# Completing a β-sheet: a minibinder for an AAA-ATPase-like domain

An open β-strand edge poses a double chemical problem: its backbone needs hydrogen-bond partners, while the nonpolar side chains around it need shelter from water. This site, on an AAA-ATPase-like domain-containing protein from Erysipelotrichales, offers a gap between strands, flanked by helices that mix hydrophobic and charged residues. All structures and binding effects described here come from computation, not experiment.

Target sequence: MKRLPIGIEDFKELIEKEYYYVDKTMFIKNVLEEKVVLYTRPHRFGKTLNMSTLYYFFSIKQKENAYLFNGLNIMKRRDAVEHLNKYPVIMISLKEMKQTTFEKQLEMYSVFIRDIIRRNQELLESEQINAIDKELLTAYYMGTKNEVSLQTALKFLCECLQQHYHQNVILLIDE

Starting 65-residue minibinder: MDVIIVASGYSKLFSEIEEVLNNDGESSEEKEKRFEEIKKRYSKKKIRILLLIFDFIEELISSRQ

In the starting model, the binder's first strand lies between target segments Lys35–Tyr39 and Val169–Glu175, pairing with both. Binder helix 1 sits beside target Leu38, and helix 3 runs along the target helices bearing Tyr109 and Leu154. Each trial is compared with the baseline, meaning the best design up to that point.

## Trial 1: Phe14→Arg + Arg48→Ala + Arg64→Asp

These mutations are predicted to destabilize the complex and are dropped. In the baseline, binder Phe14 covers target Leu38, while the helix 3 arginines lean against target Phe102 and Val36. Putting charges beside nonpolar residues and trimming position 48 plausibly costs packing, but the variant cannot be placed reliably, so its contacts are unknown.

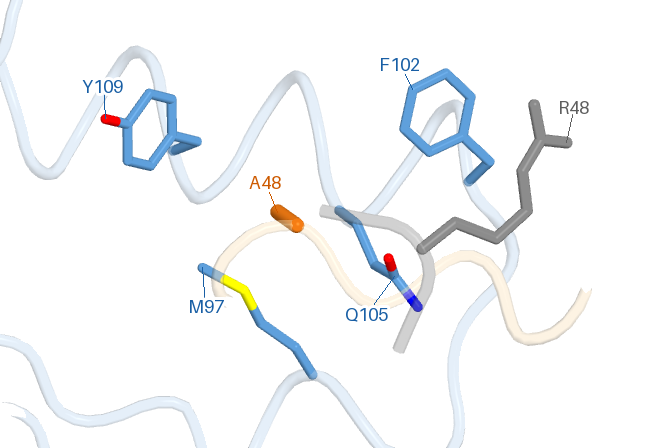
Arg48→Ala, with the variant overlaid on the earlier pose near target Phe102 and Gln105 (old side chain gray, new orange, target residues blue). Here and below, any dashes link polar atoms that lie close in one sampled model; the description keeps to bonds found in a majority of the models.

## Trial 2: Ser15→Val

With valine at this helix 1 position, predicted binding is stronger. The serine has no consistent partner, whereas valine grazes target Leu38 and Thr40. A nonpolar group may suit that surface better, though so light a contact is a thin explanation. Elsewhere, binder Ser8 gains target Tyr39, and binder Tyr10 and Ser11 lose contacts. Val15 enters the baseline.

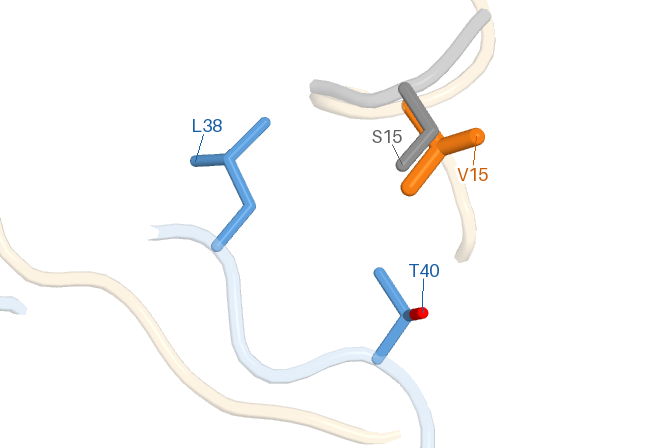
Ser15→Val beside target Leu38 and Thr40.

## Trial 3: Ile4→Lys

Lysine in the inserted strand is disfavored by the calculation. Binder Ile4 rests against target Lys35 and Ile170. Lysine preserves the strand pairing and adds hydrogen bonds to the backbone of target Val31, Leu32 and Glu34. Those bonds may not repay the cost of stripping water from a charged amine, and binder Phe14 also loses target Ile173. Ile4 stays.

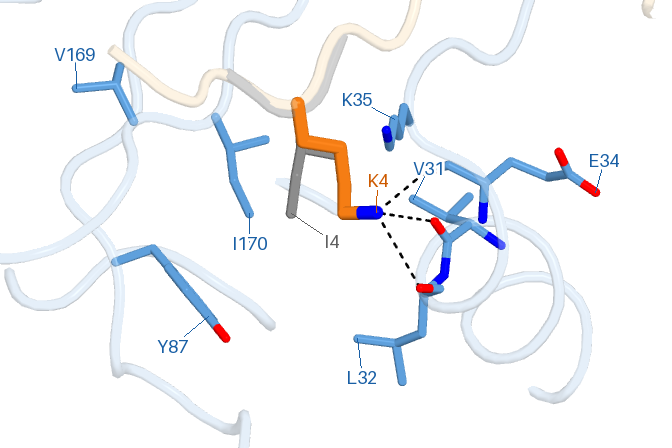
Ile4→Lys among target Val31, Leu32, Glu34, Lys35 and Ile170.

## Trial 4: Val6→Ala + Glu18→Gln + Leu52→Tyr

The modelled interaction gets weaker with this set, and the baseline stands. Binder Val6 nestles among target Val31, Val37, Tyr39, Met51, Leu54 and Leu172, where alanine would probably leave a cavity. Binder Glu18 only brushes target Leu38, and binder Leu52 lies against the target helices. With no trustworthy model of the variant, the cavity is only a suspect.

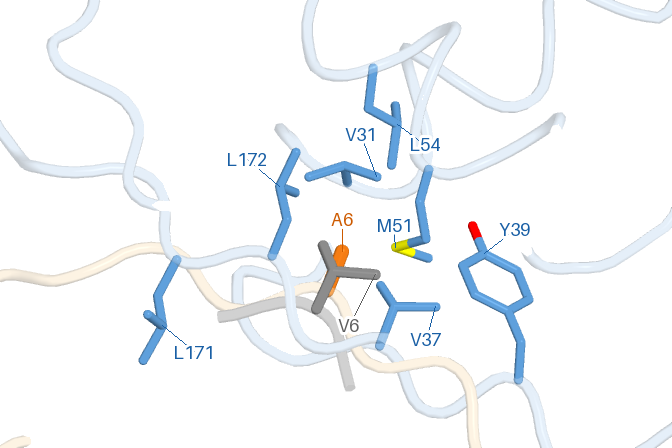
Val6→Ala surrounded by target Val31, Tyr39, Met51, Leu54 and Leu172.

## Trial 5: Ile4→Met + Ile47→Val + Ile53→Val

Replacing these isoleucines is inferior by the score, so all are retained. Methionine reaches from the strand to target Val31 and Leu32 but leaves Lys35. In the binder loop, Val47 loses target Lys98, while Val53 in helix 3 settles against target Ile173. Gains and losses are mixed, and the contacts single out no cause.

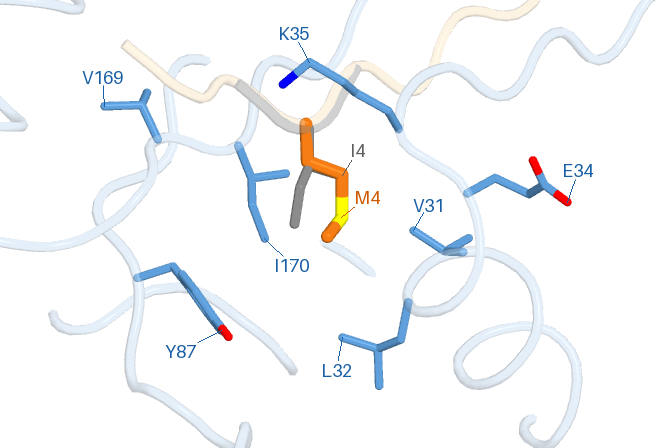
Ile4→Met near target Val31, Leu32, Lys35 and Ile170.

## Trial 6: Ala7→Ser + Lys46→Tyr + Leu60→His

Predicted binding is weaker for this combination, which is set aside. Binder Ser7 keeps alanine's backbone bonds to target Val37 and Tyr39, but its hydroxyl finds no target partner, a possible liability in nonpolar surroundings. Binder Tyr46 loses the loop's backbone bond to target Gln105. Binder His60 meets target Val36, a contact the leucine lacks.

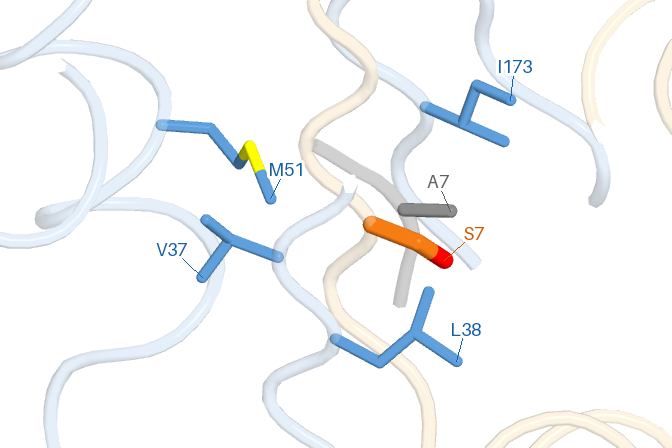
Ala7→Ser with target Val37, Leu38, Met51 and Ile173.

## Trial 7: Lys46→Val + Ile49→Val + Arg64→Asn

The calculation disfavors these shorter side chains, and none is kept. In the baseline, binder Ile49 fits among target Met97, Gln105, Leu106 and Tyr109, the backbone of binder Lys46 bonds to target Gln105, and binder Arg64 touches target Val36. Helix 3 may lose support at both ends, although the variant's placement is too uncertain to confirm it.

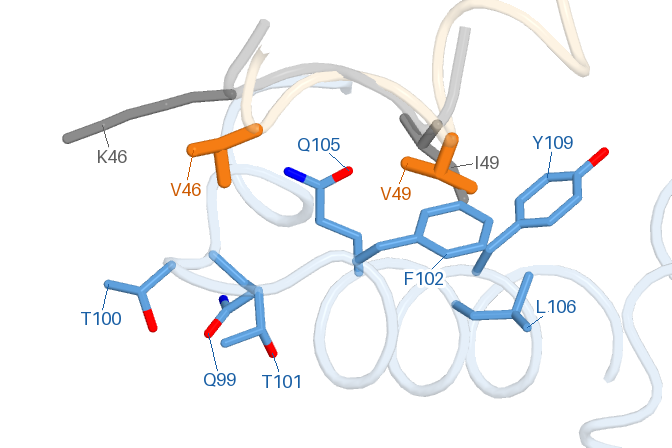
Ile49→Val and Lys46→Val near target Gln99, Phe102, Gln105 and Tyr109.

## Trial 8: Ala7→Thr + Arg48→Ile + Ile53→Glu

Together these are predicted to destabilize the complex severely, leaving the baseline unchanged. No dependable pose emerges, so only the old contacts offer clues. Binder Ile53 sits near target Tyr109, Leu154 and Ile173, probably a poor home for a carboxylate. Threonine might crowd the paired strand, and isoleucine replaces an arginine that rests on target Phe102.

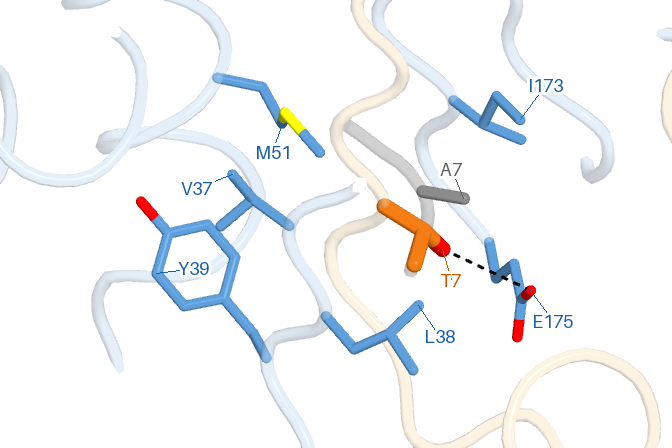
Ala7→Thr beside target Val37, Leu38, Tyr39 and Ile173.

## Trial 9: Asp2→Leu + Ile4→Lys + Lys46→His

This variant is inferior by the score and is discarded. Binder Leu2 improves on aspartate's glancing contacts with a backbone bond to target Val169, and binder His46 adds target Phe102. However, binder Lys4 again points its charge at the target backbone around Leu32, and binder Ile49 loses its bond to target Gln105. The desolvation cost suggested in trial 3 may apply here too.

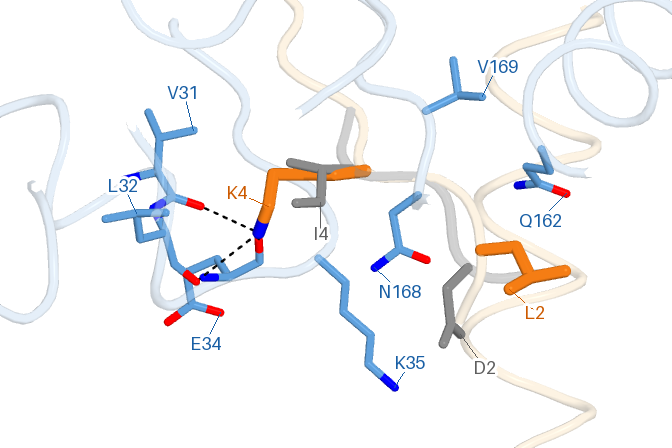
Ile4→Lys and Asp2→Leu with target Val31, Leu32, Glu34, Gln162 and Val169.

## Trial 10: Ile5→Val + Ser8→Asn + Ile49→Ala

These changes weaken the modelled interaction and are not carried forward. In the binder strand, Val5 keeps isoleucine's partners, and Asn8 trades target Tyr39 for Lys47 and Met51 while still bonding to Asp174. Binder Ala49 touches target Phe102 but no longer reaches Met97, Leu106 or Tyr109. Uncovering that hydrophobic patch may outweigh any gain at position 8.

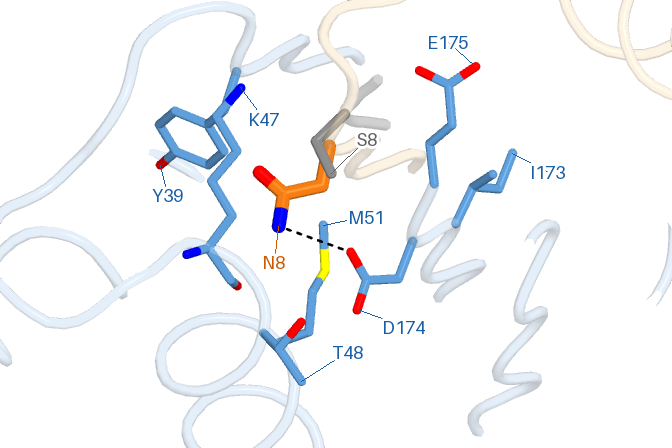
Ser8→Asn among target Tyr39, Lys47, Met51 and Asp174.

## Trial 11: Ser8→Gln + Leu50→Trp + Leu52→Tyr

These larger side chains are predicted to stabilize the complex, and all join the baseline. Binder Gln8 keeps serine's hydrogen bonds and its contact with target Tyr39, while reaching target Met51 and bonding to the backbone of Lys47. Binder Trp50 covers target Leu94 as leucine does, but also bonds to its backbone and touches Glu175. Binder Tyr52 gains target Phe102 and Leu150, giving up Glu147.

Extra packing combined with neutral hydrogen bonds is a plausible explanation, but credit cannot be divided. Tyr52 also appears in the disfavored set of trial 4, so a group's result need not describe each member.

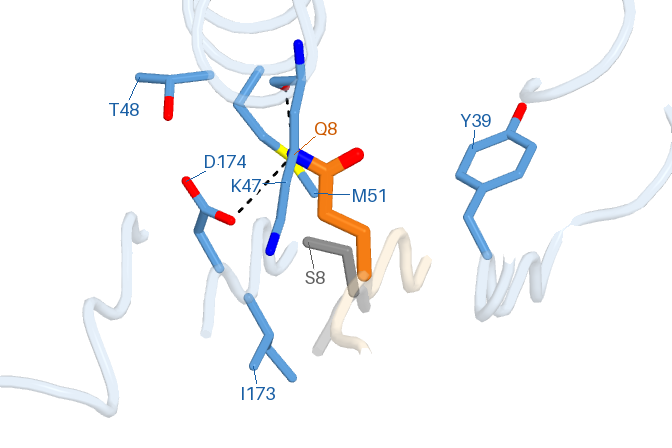
Ser8→Gln among target Tyr39, Lys47, Met51 and Asp174.

## Trial 12: Val3→Ile + Tyr10→Lys + Lys46→Val

Predicted binding is far weaker with these mutations, so the baseline holds. Binder Ile3 shifts from target Leu171 to Cys158 and Val169, but the bigger changes are in the loops. Binder Tyr10 spreads over target Thr40, Arg41, Pro42 and Lys47; lysine loses this packing and brings positive charge toward basic residues. Binder Val46 gives up target Lys98, Gln99 and Thr100. Either loop could account for much of the decline.

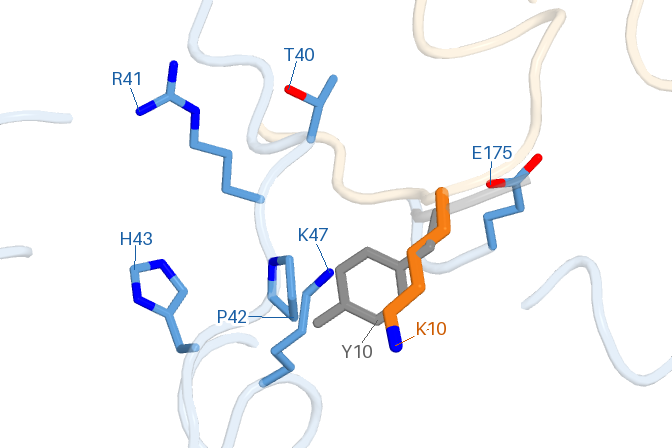
Tyr10→Lys near target Thr40, Arg41, Pro42 and Lys47.

## Trial 13: Val3→Trp + Tyr52→Leu + Phe56→Lys

The calculation strongly disfavors this set, and it is dropped. Binder Phe56 covers target Leu154, Lys155, Cys158 and Leu171, whereas lysine finds no lasting partner. Binder Leu52 abandons tyrosine's site for target Leu154 and Lys155, and binder Trp3 moves onto target Lys155 and Cys158. Helix 3 appears to shift, perhaps through losing its aromatic anchors, perhaps through crowding by the tryptophan.

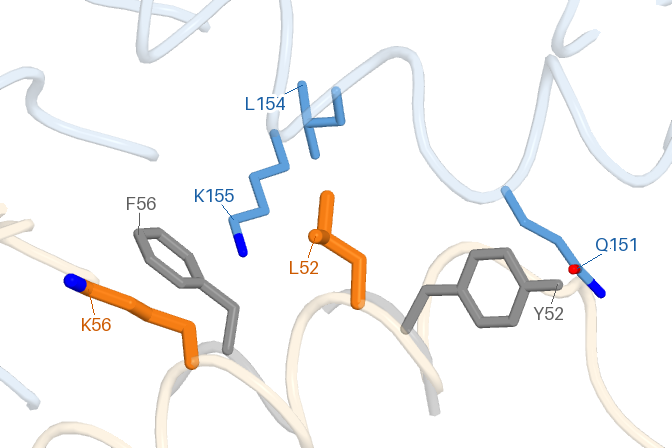
Tyr52→Leu and Phe56→Lys, with the old binder overlaid on the new pose, beside target Gln151, Leu154 and Lys155.

## Trial 14: Met1→Ser + Val3→Ile + Leu60→Val

This combination is superior by the score and becomes the baseline. Binder residue 1 moves from target Cys158 and Glu159 to Gln162, and binder Ile3 takes up Cys158 in place of Leu171. The backbone of binder Asp2 gains bonds to target Gln162 and Asn168, while position 60 has no steady contact before or after. A better-seated N-terminus is a reasonable inference, though no mutation is isolated and Ile3 also occurs in trial 12.

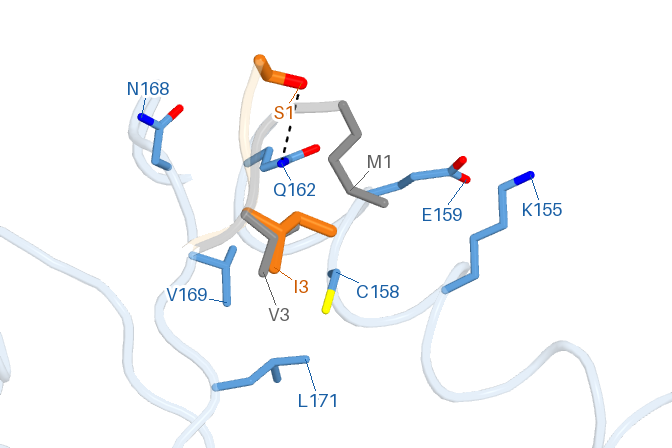
Met1→Ser and Val3→Ile near target Cys158, Glu159, Gln162 and Leu171.

## Trial 15: Arg48→Val

Valine at the start of helix 3 makes the modelled interaction much weaker. Both residues touch target Phe102 and bond through their backbone to target Gln105, so direct contacts do not explain it. Nearby, binder Lys45 loses its bond to target Gln105, and binder Lys46 loses target Lys98 and its backbone pairing with Gln99. A β-branched residue, generally unfavorable in helices, may distort the junction with the loop. Arg48 stays.

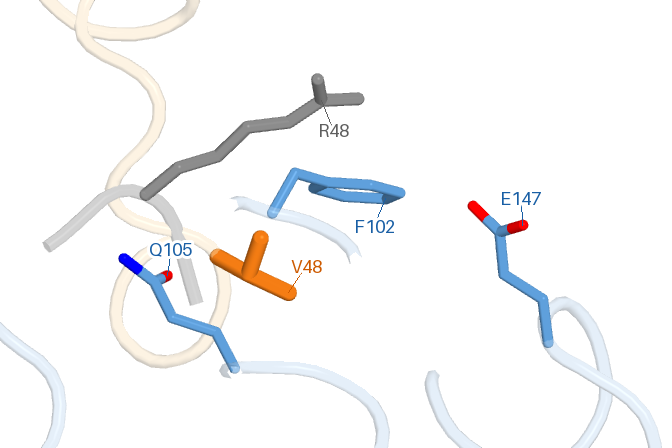
Arg48→Val with target Phe102, Gln105 and Glu147.

## Trial 16: Ile4→Lys + Gly9→Ser + Ile49→Gly

These mutations are predicted to destabilize the complex greatly and are rejected. Binder Gly49 keeps its backbone bond to target Gln105 but forfeits all of isoleucine's packing, and glycine may also loosen the helix. Binder Lys4 repeats the backbone contacts seen in trial 3. Binder Ser9 adds a hydrogen bond to target Glu175, which evidently does not rescue the set.

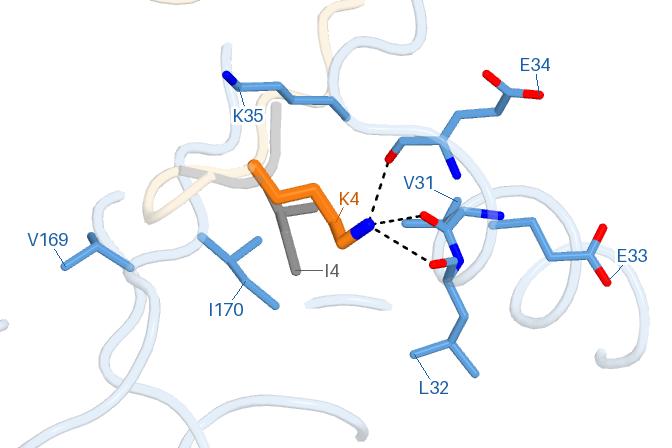
Ile4→Lys beside target Val31, Leu32, Glu34 and Ile170.

## What this target wants from a binder

The best design comes from trial 14 and is far superior to the start by the score, with a confidently predicted interface. It carries Met1→Ser + Val3→Ile + Ser8→Gln + Ser15→Val + Leu50→Trp + Leu52→Tyr + Leu60→Val.

Final sequence: SDIIIVAQGYSKLFVEIEEVLNNDGESSEEKEKRFEEIKKRYSKKKIRIWLYIFDFIEEVISSRQ

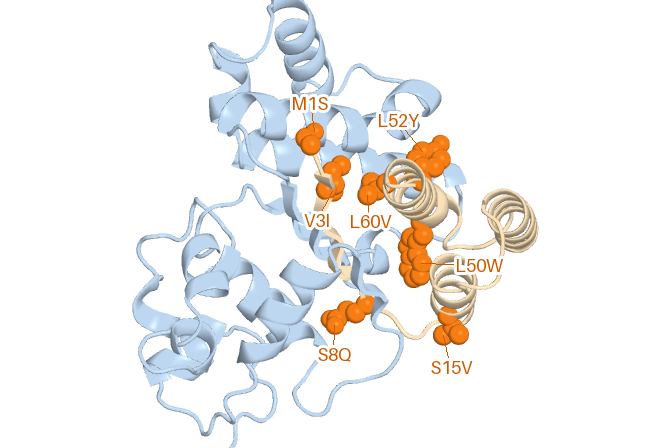
The whole final complex, with the target pale blue, the binder pale orange and side chains that differ from the start as orange spheres.

The predictions favor a binder strand paired along both edges, with nonpolar side chains at positions 3 to 6, a small alanine at 7 and a glutamine at 8 reaching target Lys47 and Asp174. Beyond the strand, they favor keeping aromatic Tyr10 and placing valine at 15. On binder helix 3, the preferred face is bulky and hydrophobic: Ile49, Trp50, Tyr52, Ile53 and Phe56 cover the target around Leu94, Tyr109 and Leu154. Binder Lys46 and Arg48 appear to hold the adjoining loop against target Gln99 and Gln105.

The clearest things to avoid, each tested alone, are lysine at binder position 4 and valine at 48. Grouped mutations also argue, less firmly, against shrinking positions 6 or 49 and against charges at 10, 53 or 56. Added hydrogen bonds alone are no guarantee of stronger predicted binding; the favored designs also keep the hydrophobic surfaces covered.